# Substitutions in a minibinder against a CARD protein

The surface covered by this binder lay near the C-terminus of a CARD domain-containing protein from Euacanthomorphacea. It was a mostly helical patch, with exposed proline and phenylalanine side chains among acidic residues and lysines.

Target sequence: LSCSPGTLNKHFVDKHRTALIQRVSTVPSLLDELLVRGVIKQEGYNTVMAQATSQAMMRELYKGPLNACGSSGKDIFYEILEELEPFLISDLKKL

Starting binder, 91 residues: SEELEELSGEELDRRIERLMKRYPRFFNRRMRRYGFSPREAKIFLRALLRGADDEEAVRALPGVSPEIVRRAFRRTRRRFLPQIRRHIRAQ

At the start, binder Y23, F26, F27, Q83, I84 and H87 gathered around target F87, while F26 and F80 rested against target P86. Binder R22 and R79 formed salt bridges with target D91 and E83, respectively.

All structures here were computed, so every effect on binding is a prediction and not a measurement. Each trial altered the running best, initially the starting binder, and substitutions always refer to the binder.

## Trial 1: R25->E, F26->P, L61->V

Against the running best, this trio was predicted to bind far more weakly. Binder R25, in helix 2, had sat near the like-charged target K93, F26 had covered target P86 and F87, and loop residue L61 had made no lasting contact. The variant could not be placed reliably on the target, leaving the cause unclear.

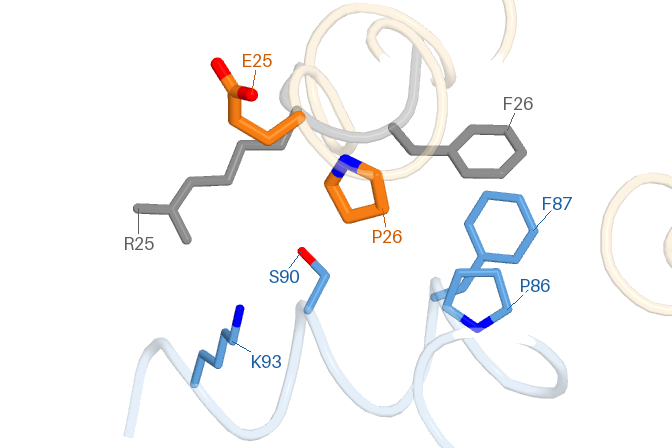
F26->P and R25->E near target P86, F87, S90 and K93, with old side chains gray, new ones orange and target residues blue. In every panel, a dashed line is a polar contact in that particular model; some don't hold up in repeat predictions, and the text doesn't count them.

## Trial 2: F26->P

Predicted affinity following F26->P alone turned out far lower, again without a dependable binding mode. Proline removed an aromatic ring from target P86 and F87 and restricted the backbone of helix 2. Either change might have been costly in this sequence background.

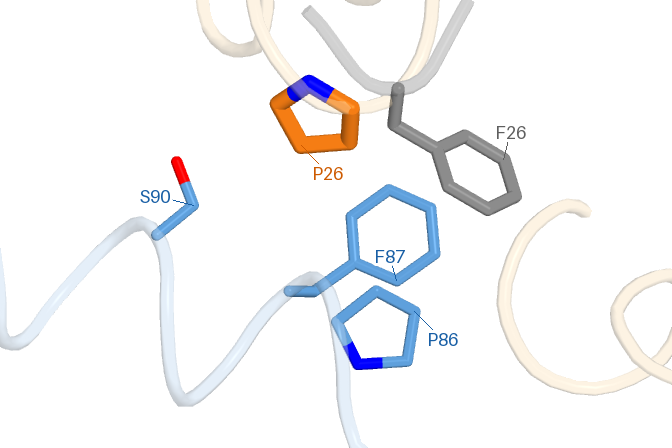
F26->P beside target P86, F87 and S90.

## Trial 3: Y23->P

The modelled affinity conferred by Y23->P trailed that of the running best by a wide margin. This loop tyrosine had lain against target F87, S90 and D91 and hydrogen-bonded to D91. Proline has neither its reach nor its hydroxyl, which may explain why no convincing complex emerged.

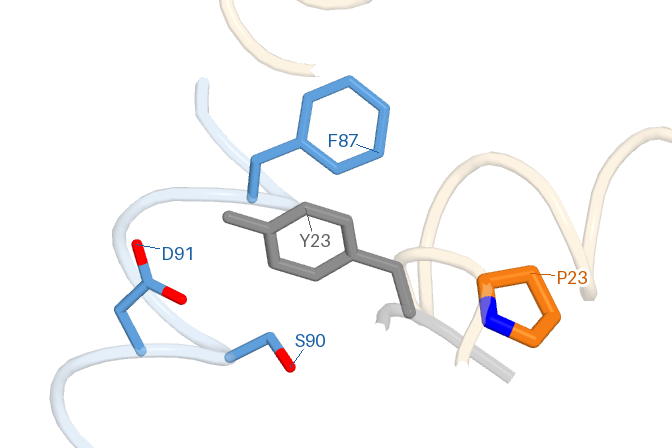
Y23->P, laid onto the earlier design's pose, with target F87, S90 and D91.

## Trial 4: R25->E, T76->S, R79->V

Compared with the running best, this combination was predicted to bind more strongly. Binder E25 only grazed target K93, but it removed a like-charge pairing. In helix 5, V79 traded the arginine's salt bridge with target E83 for nonpolar contact with target L84, and position 76 stayed out of the interface. Reduced repulsion and new packing were both plausible gains, though neither was isolated. All three substitutions were carried forward.

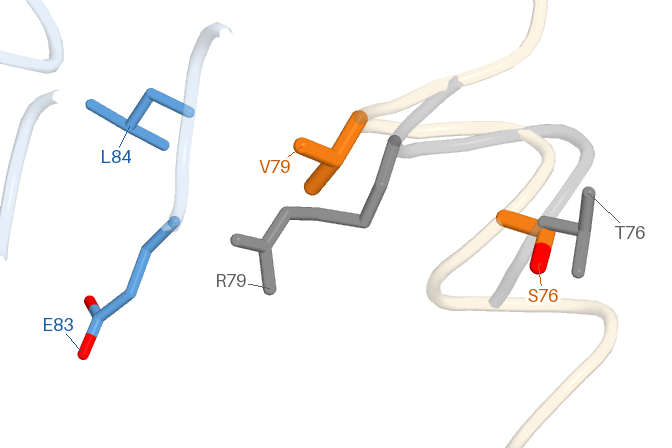
R79->V and T76->S with target E83 and L84.

## Trial 5: E25->Q, F27->M, I84->L

Computed affinity following these substitutions turned out much lower. Binder F27 in helix 2 and I84 in helix 5 had both pressed against target F87. Their replacements were hydrophobic but differently shaped, while Q25 removed the negative charge near target K93. A poorer fit around F87 was possible, but no trustworthy placement was available to show it.

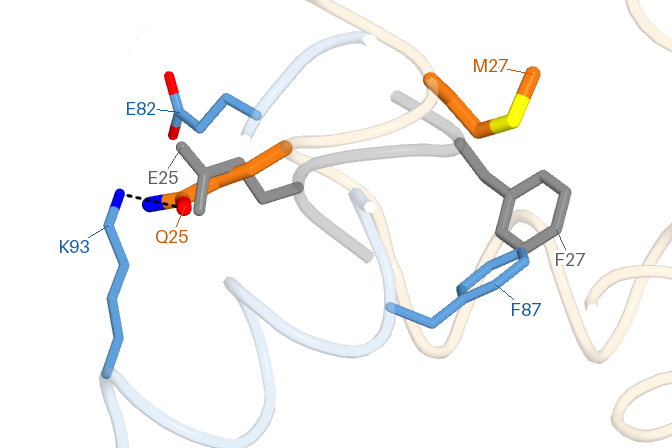
E25->Q and F27->M with target E82, F87 and K93.

## Trial 6: Y23->N, R75->H, Q83->E

The affinity expected from this set fell far short of the running best, and its binding mode was unresolved. Binder N23 lacked the tyrosine's broad ring. In helix 5, R75 had only brushed target E83, whereas Q83 had touched target F87 and hydrogen-bonded to the backbone of target L84. Glutamate cannot donate that bond as an amide can, so several losses may have combined.

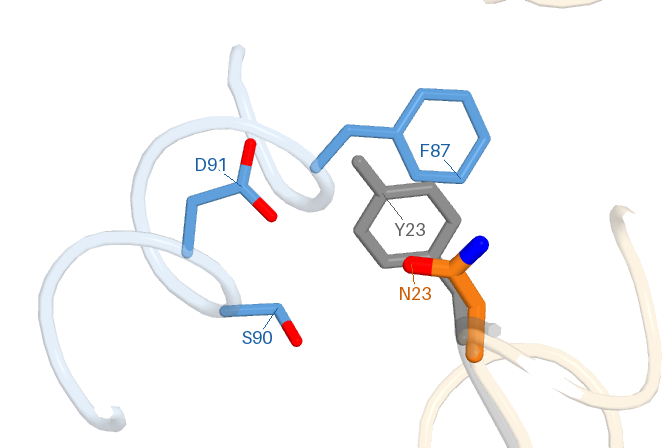
Y23->N, laid onto the earlier design's pose, with target F87, S90 and D91.

## Trial 7: Y23->F

Set against the running best, Y23->F was far weaker in prediction. The ring still met target F87 and S90, but the hydrogen bond to target D91 disappeared, as did binder R22's backbone hydrogen bond with target K94. Since only a hydroxyl had been removed, that group probably helped anchor this end of the interface.

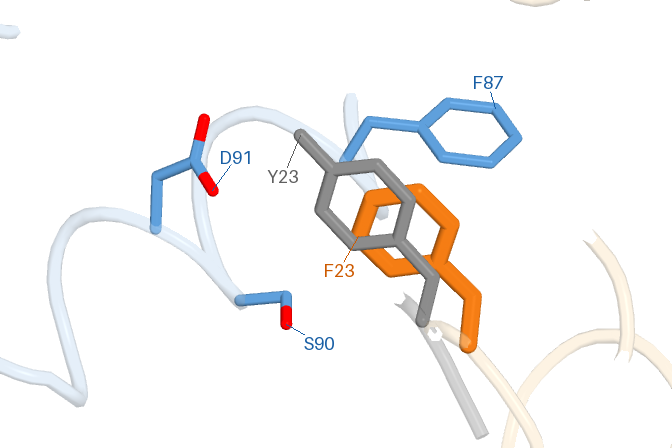
Y23->F beside target F87, S90 and D91.

## Trial 8: R75->Y

Predicted affinity following R75->Y was essentially unchanged. The tyrosine hydrogen-bonded to target E83, which the arginine had scarcely reached. A bond at an exposed edge competes with water and may yield little net benefit. The running best kept R75.

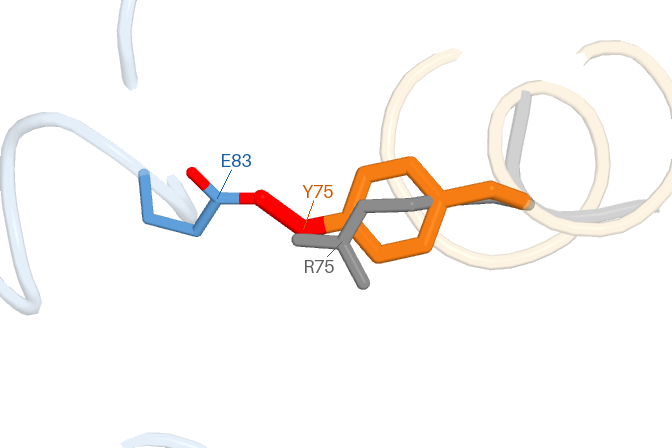
R75->Y beside target E83.

## Trial 9: R22->G, F26->Y, F27->Y

The computed affinity of this variant lay far below that of the running best. In helix 1, binder G22 kept the backbone hydrogen bond with target K94 but lost the salt bridge to target D91. Binder Y26 held target F87 but left P86, and Y27 lost its contact with F87. New contacts, from binder L19 to target F87 and binder R30 to target E83, evidently did not compensate. The added hydroxyls may have suited this nonpolar patch poorly, though glycine could also have loosened helix 1.

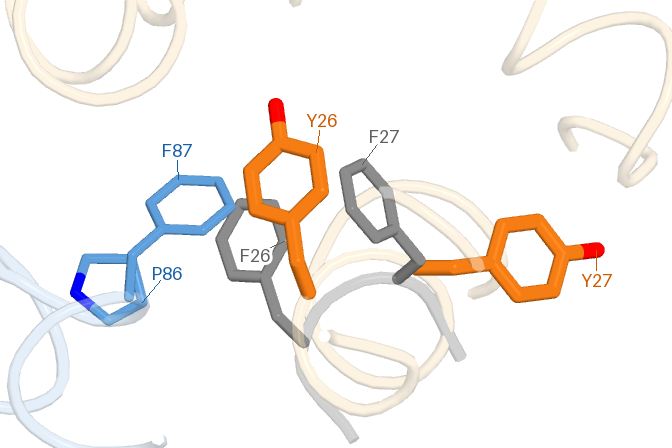
F26->Y and F27->Y with target P86 and F87.

## Trial 10: E25->K, F26->A, F80->L

Versus the running best, these substitutions were predicted to be about equivalent. Binder K25 made no lasting contact, and the smaller A26 and L80 only skimmed the area around target P86. Binder R22 also lost its bond with target K94. Meanwhile binder L19 reached target F87, and binder R29 and R30 engaged target E82, perhaps balancing the losses. None of the changes was kept.

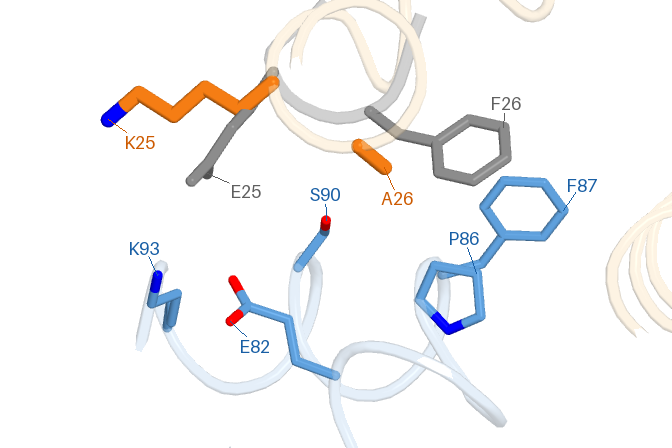
F26->A and E25->K with target E82, P86, F87, S90 and K93.

## Trial 11: F26->P

Modelled affinity following F26->P turned out higher, and this variant became the running best. The proline fitted against target P86, F87 and S90. Binder L19 gained contact with target F87, and binder R29 lay along target E82 and formed a salt bridge with it, although binder R22 lost its bridge to target D91. A compact ring, in a position near the start of a helix where proline is often tolerated, may have let helix 2 settle closer.

The same substitution had fared very poorly in trial 2, before E25, S76 and V79 were present. Its effect therefore depended on the background, in a way the contacts did not fully explain.

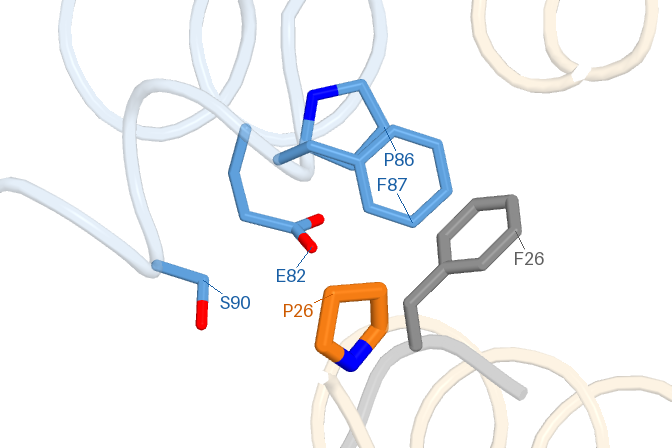
F26->P with target E82, P86, F87 and S90.

## Trial 12: R30->F, F36->M, F80->L

The predicted affinity conferred by this trio roughly equalled that of the running best, which was retained. Binder R30, in helix 2, had bonded to the side chains and backbone of target E82 and E83 and touched P86, and F30 kept none of this. Loop position 36 remained out of contact. Binder L80 held target P86 but, like L19 and P26, lost target F87. These losses did not account for the even result.

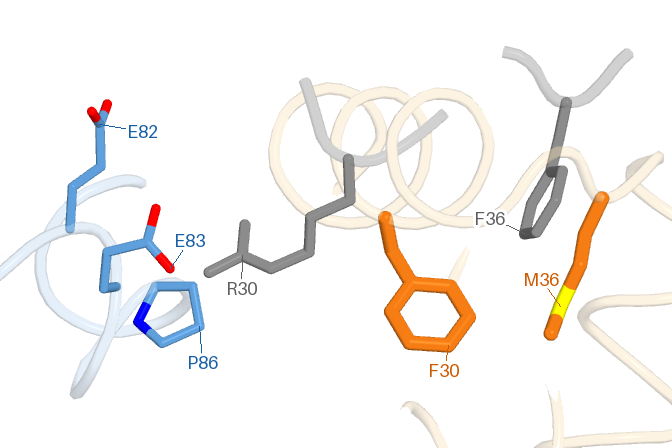
R30->F and F36->M with target E82, E83 and P86.

## Trial 13: P26->F, F80->Y, I84->F

Relative to the running best, this set was predicted to be weaker. Binder F26 covered target P86 and F87 but not S90. Binder Y80 gave up target F87 while hydrogen-bonding to target E83, and F84 stayed against target F87. Binder R22 regained its salt bridge, but binder E25 and R29 lost theirs to target K93 and E82. The added bulk may have held helix 2 away from those partners.

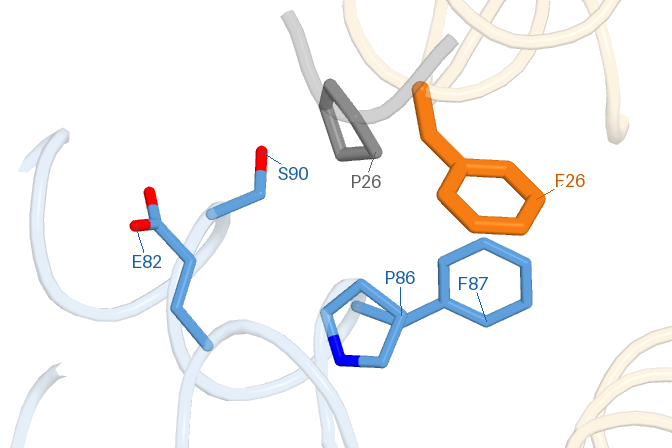
P26->F with target E82, P86, F87 and S90.

## Trial 14: E25->D, R29->Y, Q83->K

Expected affinity following these changes turned out far lower. Binder D25 preserved the salt bridge with target K93, but Y29 lost the one with target E82, and binder R30 also let go of E82 and P86. Binder K83 reached target S25 and E85 and still touched F87, yet gave up the hydrogen bond to the backbone of target L84. The new polar contacts apparently could not replace the old network.

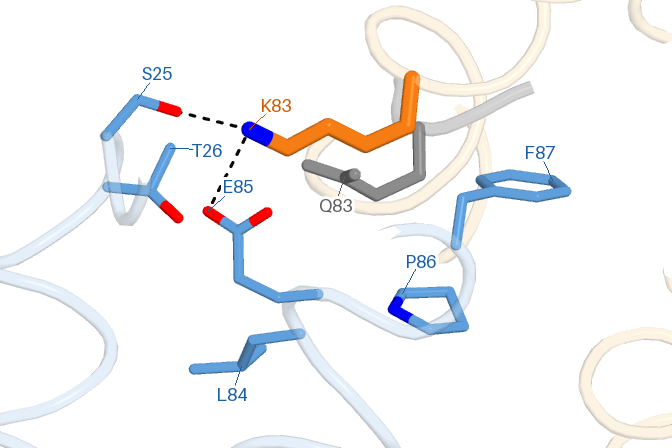
Q83->K with target S25, T26, L84, E85, P86 and F87.

## Trial 15: R29->K, R75->L, R86->L

The modelled affinity of this variant trailed that of the running best. Binder K29 maintained the arginine's contacts with target E82, though binder R30 lost its bridge there. In helix 5, L75 gave up a salt bridge to target E83, and L86 lost both a bridge to target E85 and a hydrogen bond to target S25. Removing positive charge opposite this acidic stretch was the likeliest cost.

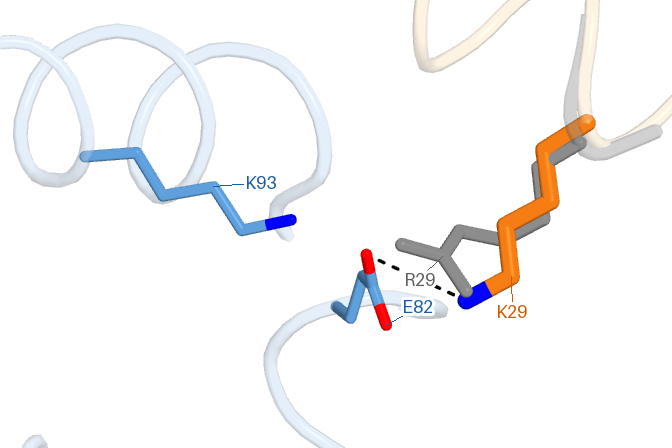
R29->K with target E82 and K93.

## Trial 16: R30->M

Against the running best, R30->M was computed to bind more weakly. Methionine is long and flexible but lacks arginine's charge and hydrogen-bond donors, and it made no lasting contact with target E82, E83 or P86. Binder E25 also came near the like-charged target E82. This single change suggested that the arginine's polar end mattered.

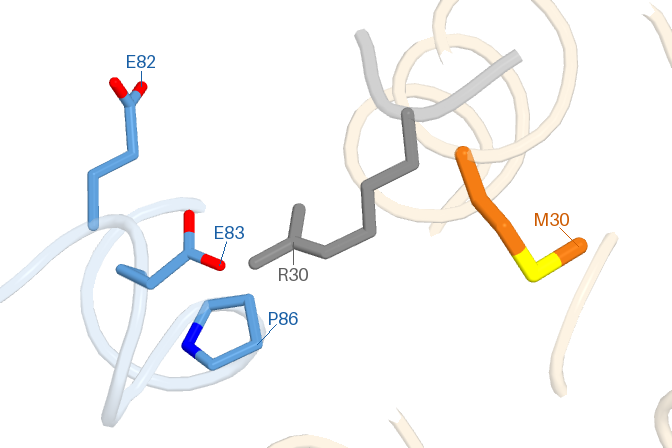
R30->M with target E82, E83 and P86.

## Trial 17: R22->Q, E25->T, R75->Q

Predicted affinity following this trio turned out much lower. Binder Q22 only grazed target K94, losing the backbone hydrogen bond, while T25 and Q75 lost the salt bridges to target K93 and E83. Polar links thus weakened on both sides of the central patch, and their individual costs could not be separated.

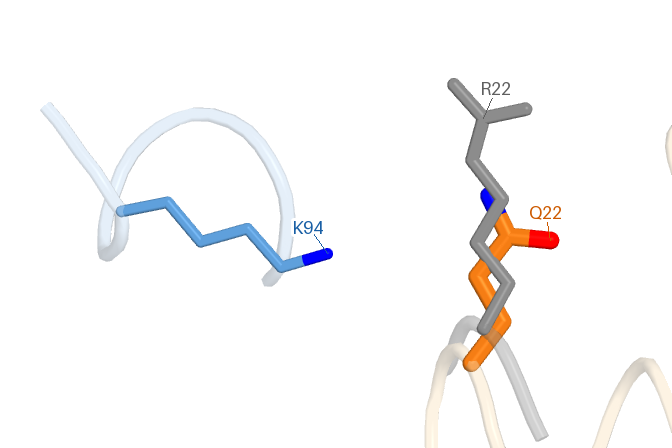
R22->Q beside target K94.

## Trial 18: Y23->R, E25->R, R29->H

The affinity computed for this set fell far below that of the running best, with no credible bound arrangement. Binder R23 replaced the ring and hydroxyl that had met target F87 and D91. Binder R25 put positive charge where glutamate had paired with target K93, and H29 was a shorter, mostly neutral partner for target E82. Any of these could have contributed.

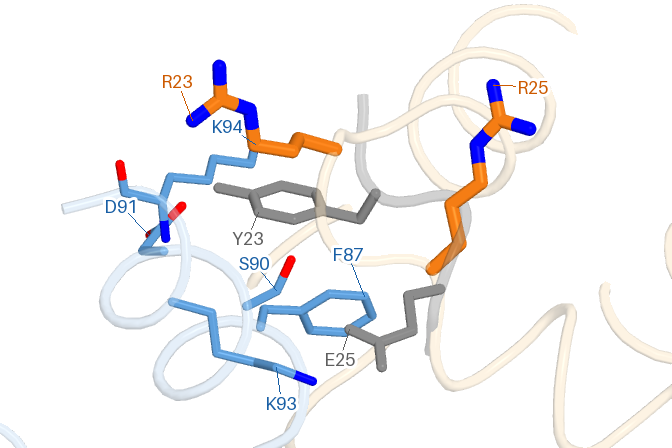
Y23->R and E25->R, laid onto the earlier design's pose, with target F87, S90, D91, K93 and K94.

## Trial 19: R30->F

Compared with the running best, R30->F alone was predicted to be weaker. As with methionine, the bonds to target E82 and E83 vanished, and binder L19 also left target F87. The even result in trial 12 therefore suggested that F36->M, F80->L or both had offset this cost, by means the contacts did not reveal.

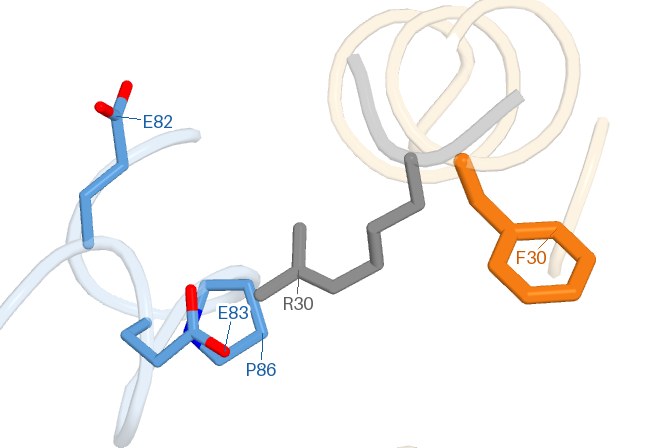
R30->F with target E82, E83 and P86.

## The overall best design

The best design came from trial 11 and carried R25->E, F26->P, T76->S and R79->V. It was predicted to bind far more strongly than the starting binder, with a confidently modelled interface.

Final sequence: SEELEELSGEELDRRIERLMKRYPEPFNRRMRRYGFSPREAKIFLRALLRGADDEEAVRALPGVSPEIVRRAFRRSRRVFLPQIRRHIRAQ

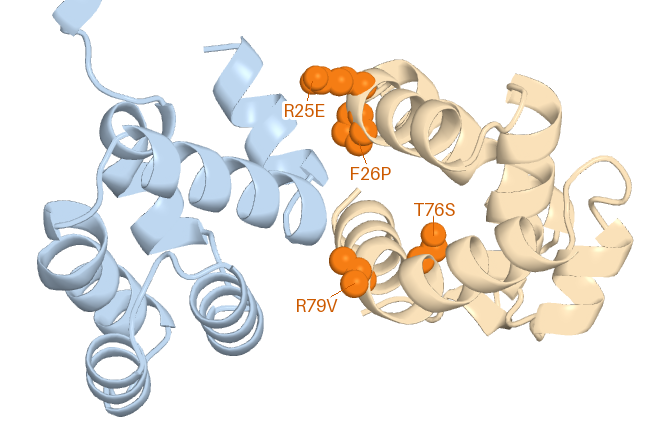
The whole final complex, with the target pale blue, the binder pale orange and side chains that differ from the start as orange spheres.

## What this target wants from a binder

The predictions favored a close, largely nonpolar enclosure of target P86 and F87, supplied by binder L19, Y23, P26, F27, F80, I84 and H87, with V79 against target L84. Position 23 called for tyrosine, whose hydroxyl reached target D91, and every variant that replaced it fared far worse. Compact proline was preferred at binder position 26, but only in the background containing E25, S76 and V79.

Around that core, the models favored complementary charge. Binder R29, R30, R33, R75 and R86 faced target E82, E83 and E85, with the most direct evidence for R30. Binder E25 paired with target K93, while binder Q83 and R22 made backbone hydrogen bonds with target L84 and K94, although these roles were tested only in combinations.

The predictions argued against removing the hydroxyl of binder Y23 or making binder position 30 hydrophobic on its own. Less directly, they discouraged replacing binder F27 or Q83, adding bulk around target F87, and stripping positive charge from the residues facing the target's glutamates.